Interviewer: The target is a DUF7716 domain-containing protein from Gammaproteobacteria: MKTCELINFIKTSHSYPWSYAVYVPQNEALTPNLPTIALDPDDIEDDDVDEPAFAIENGYKYLLSVQTVQSICRNIEMQMKGKVPDDMYMKAFLFYMENDAYITL

The starting design is a 72-residue minibinder: SIEEQIKFLKKLRKKYKAPITLLVMEAISFLTRVLSGEPITEQRLKNFEQALEEIPKEIPKQEKENGGKKNQ

In silico complex, binder last:
Amino acid sequence: MKTCELINFIKTSHSYPWSYAVYVPQNEALTPNLPTIALDPDDIEDDDVDEPAFAIENGYKYLLSVQTVQSICRNIEMQMKGKVPDDMYMKAFLFYMENDAYITL
Amino acid sequence: SIEEQIKFLKKLRKKYKAPITLLVMEAISFLTRVLSGEPITEQRLKNFEQALEEIPKEIPKQEKENGGKKNQ
């Protein structure tokens, strides 16, 4: 399994299947360099297993859907009319995580 | 109980595919945060209630496909 930094995942979220879920390490702050992985929740085959094996084995937890990250990206890109700096991607993402709503510029 | 609701939602997650699985995972996440004592905003509660309205209330009955009958 291959992780990438949270900021890079956010900026490239359109390249991931919308039906995947995003996982990050438990009990760590949502910083731009946080290890991040997208996993298919439909790959949880055993009824006794609640999370993908990688997440259990490495202490990762579900954060949100890839679809939602893609929506956050589309929203901030529309408001800024295209090019978006990394810090604005992070700001939009963190605002959504804290408020369950899109940032308004 | 919240724990029983989480257990039921986990069964639903395994019986459905996206987009329903995504709604179910958000509902599980919400309830898990409630159990941990995290503050819950009014907006988060409304989003959870809306998600529950869209989630099927029953585990679907799956019929085994008759794959052996097809000659293809």
């Amino acid at each position: 399994m291959k992780t990438c930094e949270l900021i890079n995942f956010i900026k490239t979220s359109h390249s991931y299947p919308w039906s995947y879920a995003v996982y990050v390490p438990q009990n760590e702050a949502l910083t731009p360099n946080l290890p991040t992985i997208a996993l298919d929740p439909d790959d949880i085959e055993d009824d006794d297993v609640d999370e993908p094996a990688f997440a259990i084995e490495n202490g990762y937890k579900y954060l949100l859907s890839v679809q939602t990250v893609q929506s956050i990206c589309r929203n901030i890109e529309m408001q800024m009319k295209g090019k978006v700096p990394d810090d604005m991607y992070m700001k939009a993402f963190l605002f959504y995580m804290e408020n369950d709503a899109y940032i308004t510029l | 109980s919240i724990e029983e609701q989480i257990k039921f939602l986990k069964k639903l997650r395994k019986k459905y595919k996206a987009p329903i699985t995504l709604l179910v995972m958000e509902a599980i996440s919400f309830l898990t945060r409630v159990l941990s004592g995290e503050p819950i905003t009014e907006q988060r509660l409304k989003n959870f209630e809306q998600a529950l309205e869209e989630i099927p209330k029953e585990i679907p009955k799956q019929e085994k496909e008759n794959g052996g009958k097809k000659n293809q």

Where do they meet?

Designer: At a site combining the target's aromatic W18 and Y62 with acidic loops around D42, D50 and D100. The binder's helix 1 reaches D50, helix 2 covers the aromatics, and helix 3 meets D100. Every structure and every verdict on binding here is computed, not measured.

Interviewer: What's the binding outcome of K17Q, L22A and S29A?

Designer: A predicted reduction, so the start remains our baseline. In helix 2, L22 rests against target W18, S19 and S65, and S29 against Y62; loop residue K17 grazes target D42. The variant can't be placed reliably. Lost packing is plausible, but no edit is isolated.

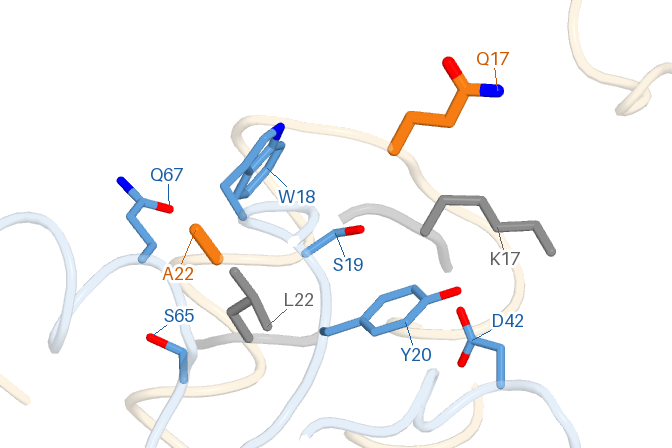
L22A and K17Q, with old side chains gray, new ones orange, and target residues including W18, S19 and D42 blue. Only one of the repeated predictions is pictured each time, with dashes for its possible hydrogen bonds; the description keeps to bonds found in a majority of the models.

Interviewer: True or false: T21S with A27V would boost affinity.

Designer: True, predicted affinity rises, and both helix 2 edits join the baseline. T21 only brushes target D42, whereas serine hydrogen-bonds to it. Position 27 has no lasting contact either way. Some packing disappears elsewhere, but binder R33 gains bonds to target M97 and D100. The serine's bond may help, though valine could contribute too.

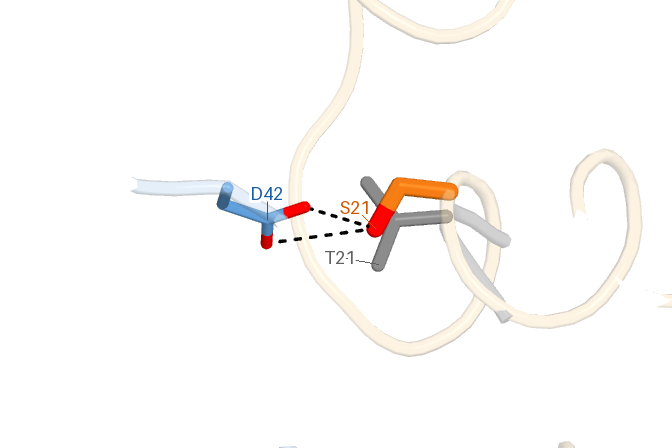
T21S beside target D42.

Interviewer: Do E26Y, R33M and E58K cost us anything?

Designer: Yes, a great deal of predicted binding. In helix 2, E26 hydrogen-bonds to target Y62, while R33 bonds to M97's backbone and forms a salt bridge with D100. In helix 3, E58 leans on target W18. With all three replaced, no dependable pose emerges, and blame can't be divided.

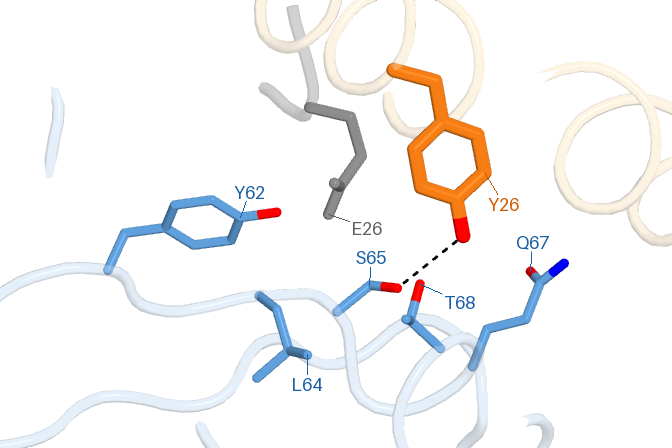
E26Y with target Y62, S65 and T68.

Interviewer: Say whether E26L with F48W raises binding.

Designer: It doesn't; predicted binding falls sharply. Leucine can't keep E26's hydrogen bond to target Y62, and tryptophan adds bulk in helix 3, where F48 scarcely reaches target D100. Either might be responsible, and the variant's placement is uncertain.

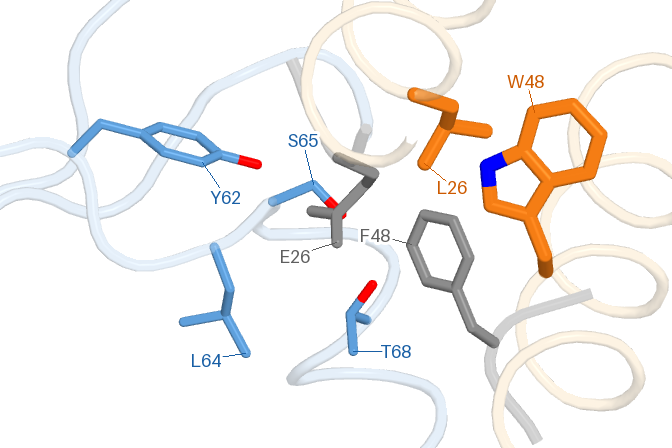
E26L and F48W with target Y62, L64, S65 and T68.

Interviewer: Is the design with R13H and I55T worse than the baseline?

Designer: Yes, far worse in the prediction, with no convincing pose. From helix 1, R13 hydrogen-bonds to the target backbone at P41 and D50, a span histidine is probably too short for. I55 in helix 3 only skims target Q67, but could matter to the binder's fold.

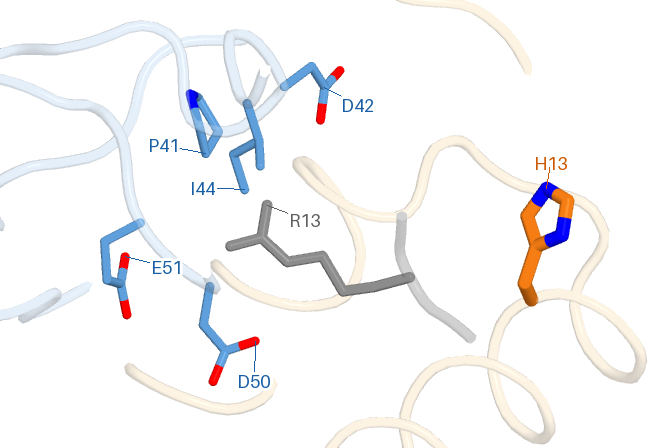
R13H laid onto the earlier pose, near target P41, D50 and E51.

Interviewer: Does R44Y reduce how well the binder holds on?

Designer: Yes, the modelled hold is much reduced. R44 in helix 3 forms a salt bridge with target D100, and the tyrosine variant has no trustworthy pose. This lone edit suggests a neutral ring is a poor substitute for flexible, positive arginine beside that acid.

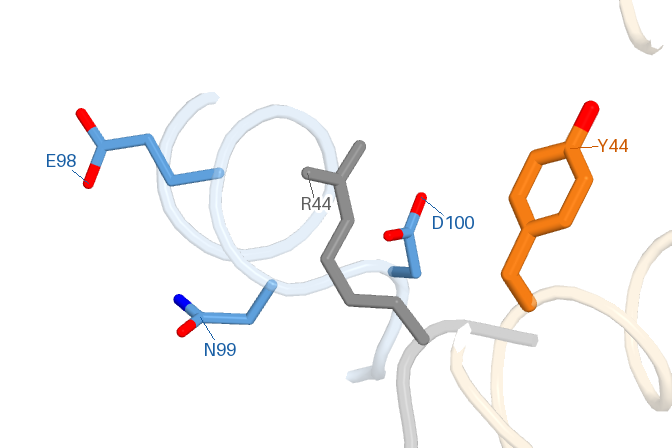
R44Y with target E98, N99 and D100.

Interviewer: What's the outcome of T32E, Q50K and P60I?

Designer: A large predicted improvement, and all three enter the baseline. None contacts the target steadily, before or after, although binder Q43 now settles against target D100. The contacts don't explain so large a gain. Replacing proline might steady helix 3, but that is conjecture.

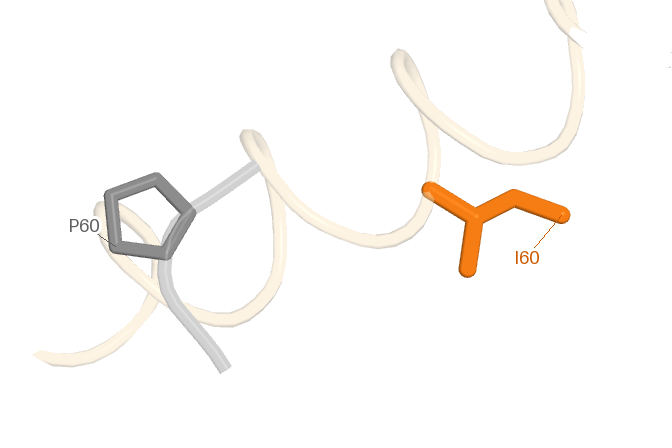
P60I, with the old binder laid onto the new pose and no target residue near enough to draw.

Interviewer: True or false: E26K would boost affinity.

Designer: True, computed affinity goes up, and K26 stays. In this baseline, E26 merely grazes target Y62 and T68, and lysine just grazes Y62. No new bond explains it; swapping negative charge for positive may suit this acidic site.

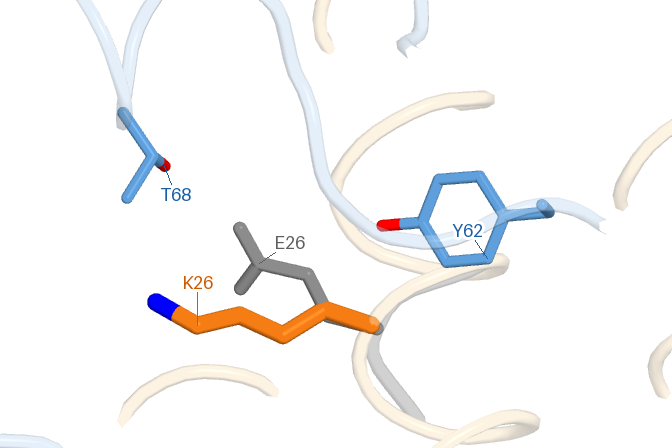
E26K near target Y62 and T68.

Interviewer: Do A18Q and N47Y cost us any binding?

Designer: Yes, the predicted loss is large. In the binder's loop, Q18 adds hydrogen bonds to target S19, D40 and D42, but binder positions 18, 19 and 22 all lose their packing against W18. In helix 3, Y47 lies against target D100 without asparagine's bond to its backbone. Extra polar contacts apparently don't compensate.

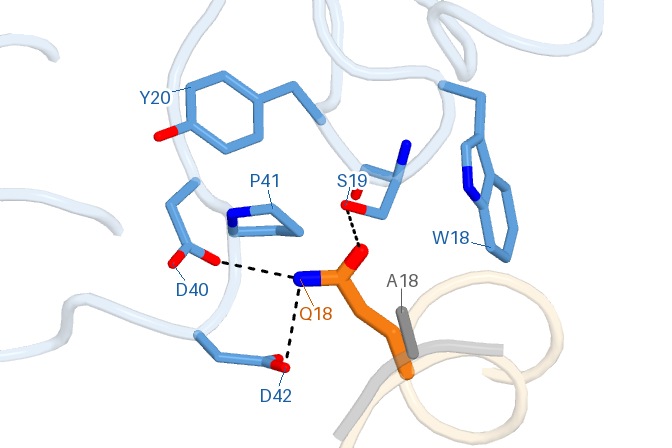
A18Q among target W18, S19, D40 and D42.

Interviewer: Say whether L22S with M25I raises binding.

Designer: It doesn't; it's expected to lower it greatly, and the pose is unresolved. L22 covers target W18, S19 and S65, and M25 covers P41 and Y62. Small, polar serine and branched isoleucine probably fit this surface poorly, though their effects aren't separated.

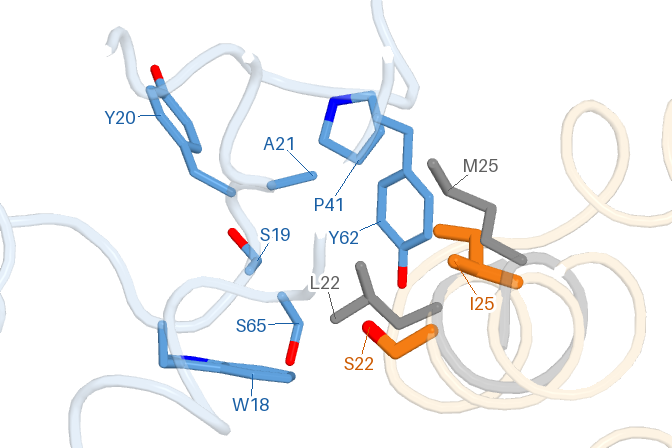
L22S and M25I laid onto the earlier pose, with target W18, P41, Y62 and S65.

Interviewer: Is L22E alone worse than the baseline?

Designer: Yes, predicted to be far worse, with no reliable placement. A charge replaces the leucine lying against target W18, S19 and S65. Together with the alanine and serine designs, this suggests the position needs hydrophobic bulk.

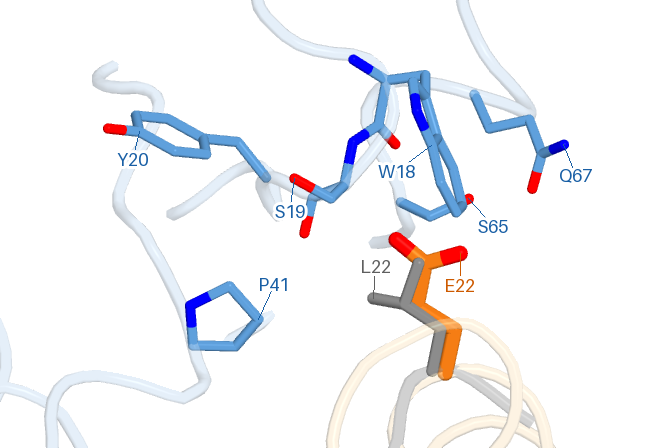
L22E laid onto the earlier pose, by target W18, S19 and S65.

Interviewer: Does N47L loosen the binder's hold?

Designer: Yes, the computed hold weakens greatly. Leucine touches target D100 but can't donate asparagine's hydrogen bond to its backbone. Tyrosine loses that bond too, so mere contact seems insufficient here.

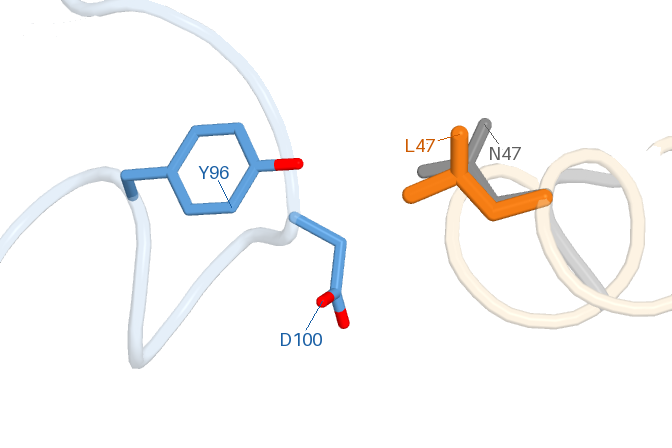
N47L with target Y96 and D100.

Interviewer: What's the outcome of K10Y, K17S and M25D?

Designer: A large predicted reduction, in a different pose. Binder position 10 trades its salt bridge with target D50 for packing against P41, and position 17 lets go of D42. Binder D25 hydrogen-bonds to target Y62 and S65, abandoning methionine's packing. Each edit makes the binder more negative, probably unwelcome among these acids.

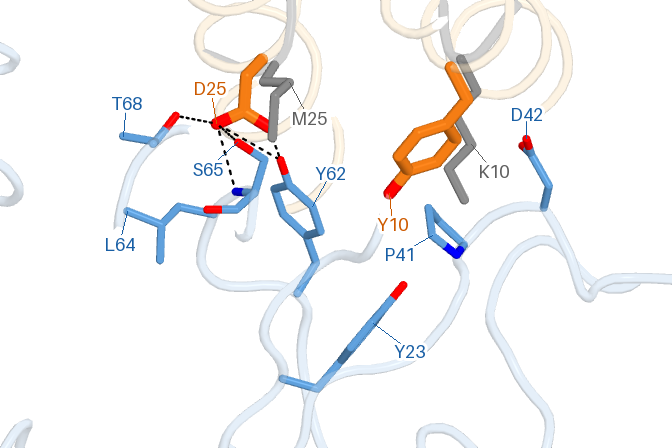
M25D and K10Y, with the old binder laid onto the new pose, near target P41, Y62 and S65.

Interviewer: True or false: P19I would boost affinity.

Designer: False; predicted affinity stays about level, so proline remains. Either residue, early in helix 2, sits against target W18. The pose shifts, gaining contacts with target E98, N99 and D100 while losing helix 1's bonds to P41 and D50 through K10 and R13. These may cancel.

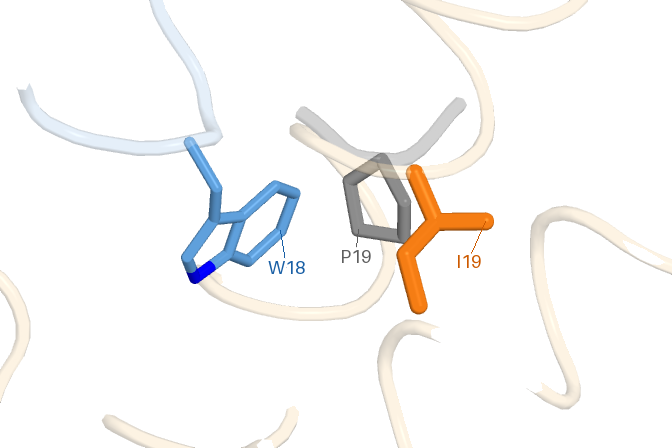
P19I beside target W18.

Interviewer: Do M25L and R44Q cost us anything?

Designer: Yes, predicted binding drops. Leucine preserves the packing against target P41 and Y62. Glutamine still touches target D100 but loses arginine's bond to the E98 backbone, and binder R33 releases M97 and D100. That points toward R44Q without isolating it.

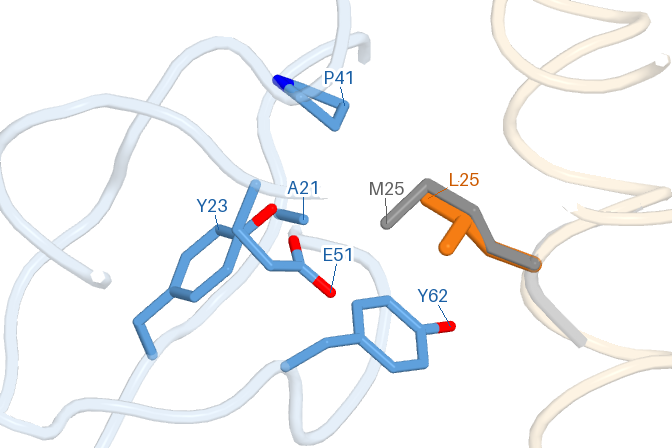
M25L with target A21, P41 and Y62.

Interviewer: Say whether E38L raises binding.

Designer: It does in the prediction, and it's kept. This binder loop position has no steady target contact either way, so the effect looks indirect. Binder R44 gains a bond to the target's M97 backbone and N47 engages D100 further, while R33 loses both partners.

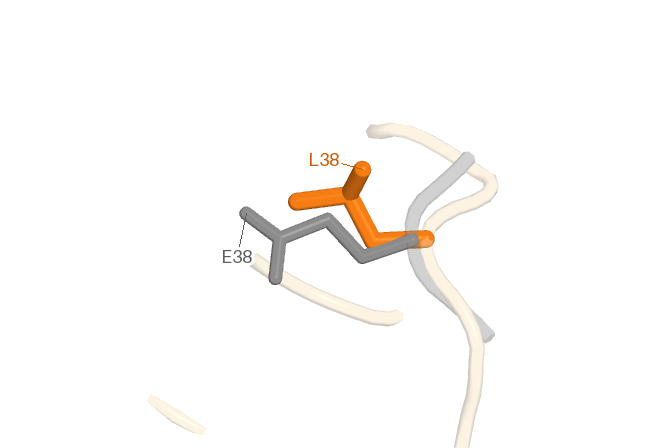
E38L, with no target residue near enough to draw.

Interviewer: Which design is best overall?

Designer: The one carrying T21S, E26K, A27V, T32E, E38L, Q50K and P60I, predicted to bind far better than the start, with a confidently modelled interface: SIEEQIKFLKKLRKKYKAPISLLVMKVISFLERVLSGLPITEQRLKNFEKALEEIPKEIIKQEKENGGKKNQ

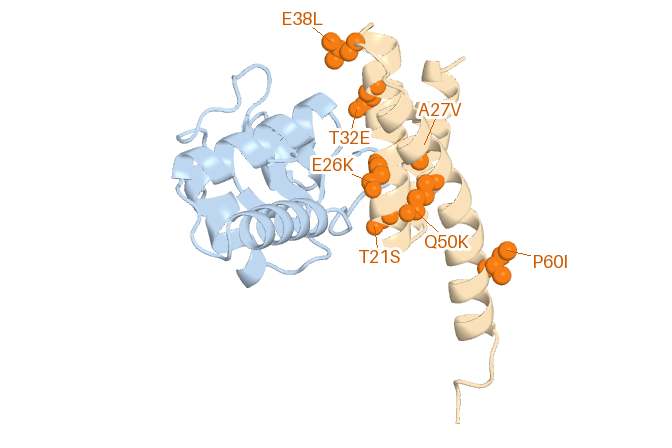
The final complex, with the target pale blue, the binder pale orange, and side chains that differ from the start as orange spheres.

Interviewer: So what does this target want from a binder?

Designer: The predictions favor a nonpolar center with positive and polar flanks. Centrally, the binder's compact A18, P19 and hydrophobic L22 cover target W18, M25 meets P41 and Y62, and S21 offers D42 a hydroxyl. On one flank, the binder's long, basic K10, R13 and K14 engage the loop around target D50. On the other, binder R44 and N47 donate hydrogen bonds to the target stretch from M97 to D100. Edits outside the interface can help too. The predictions argue against shrinking or charging L22, making the contact face more negative, and replacing R44 or N47 with aromatic or greasy side chains.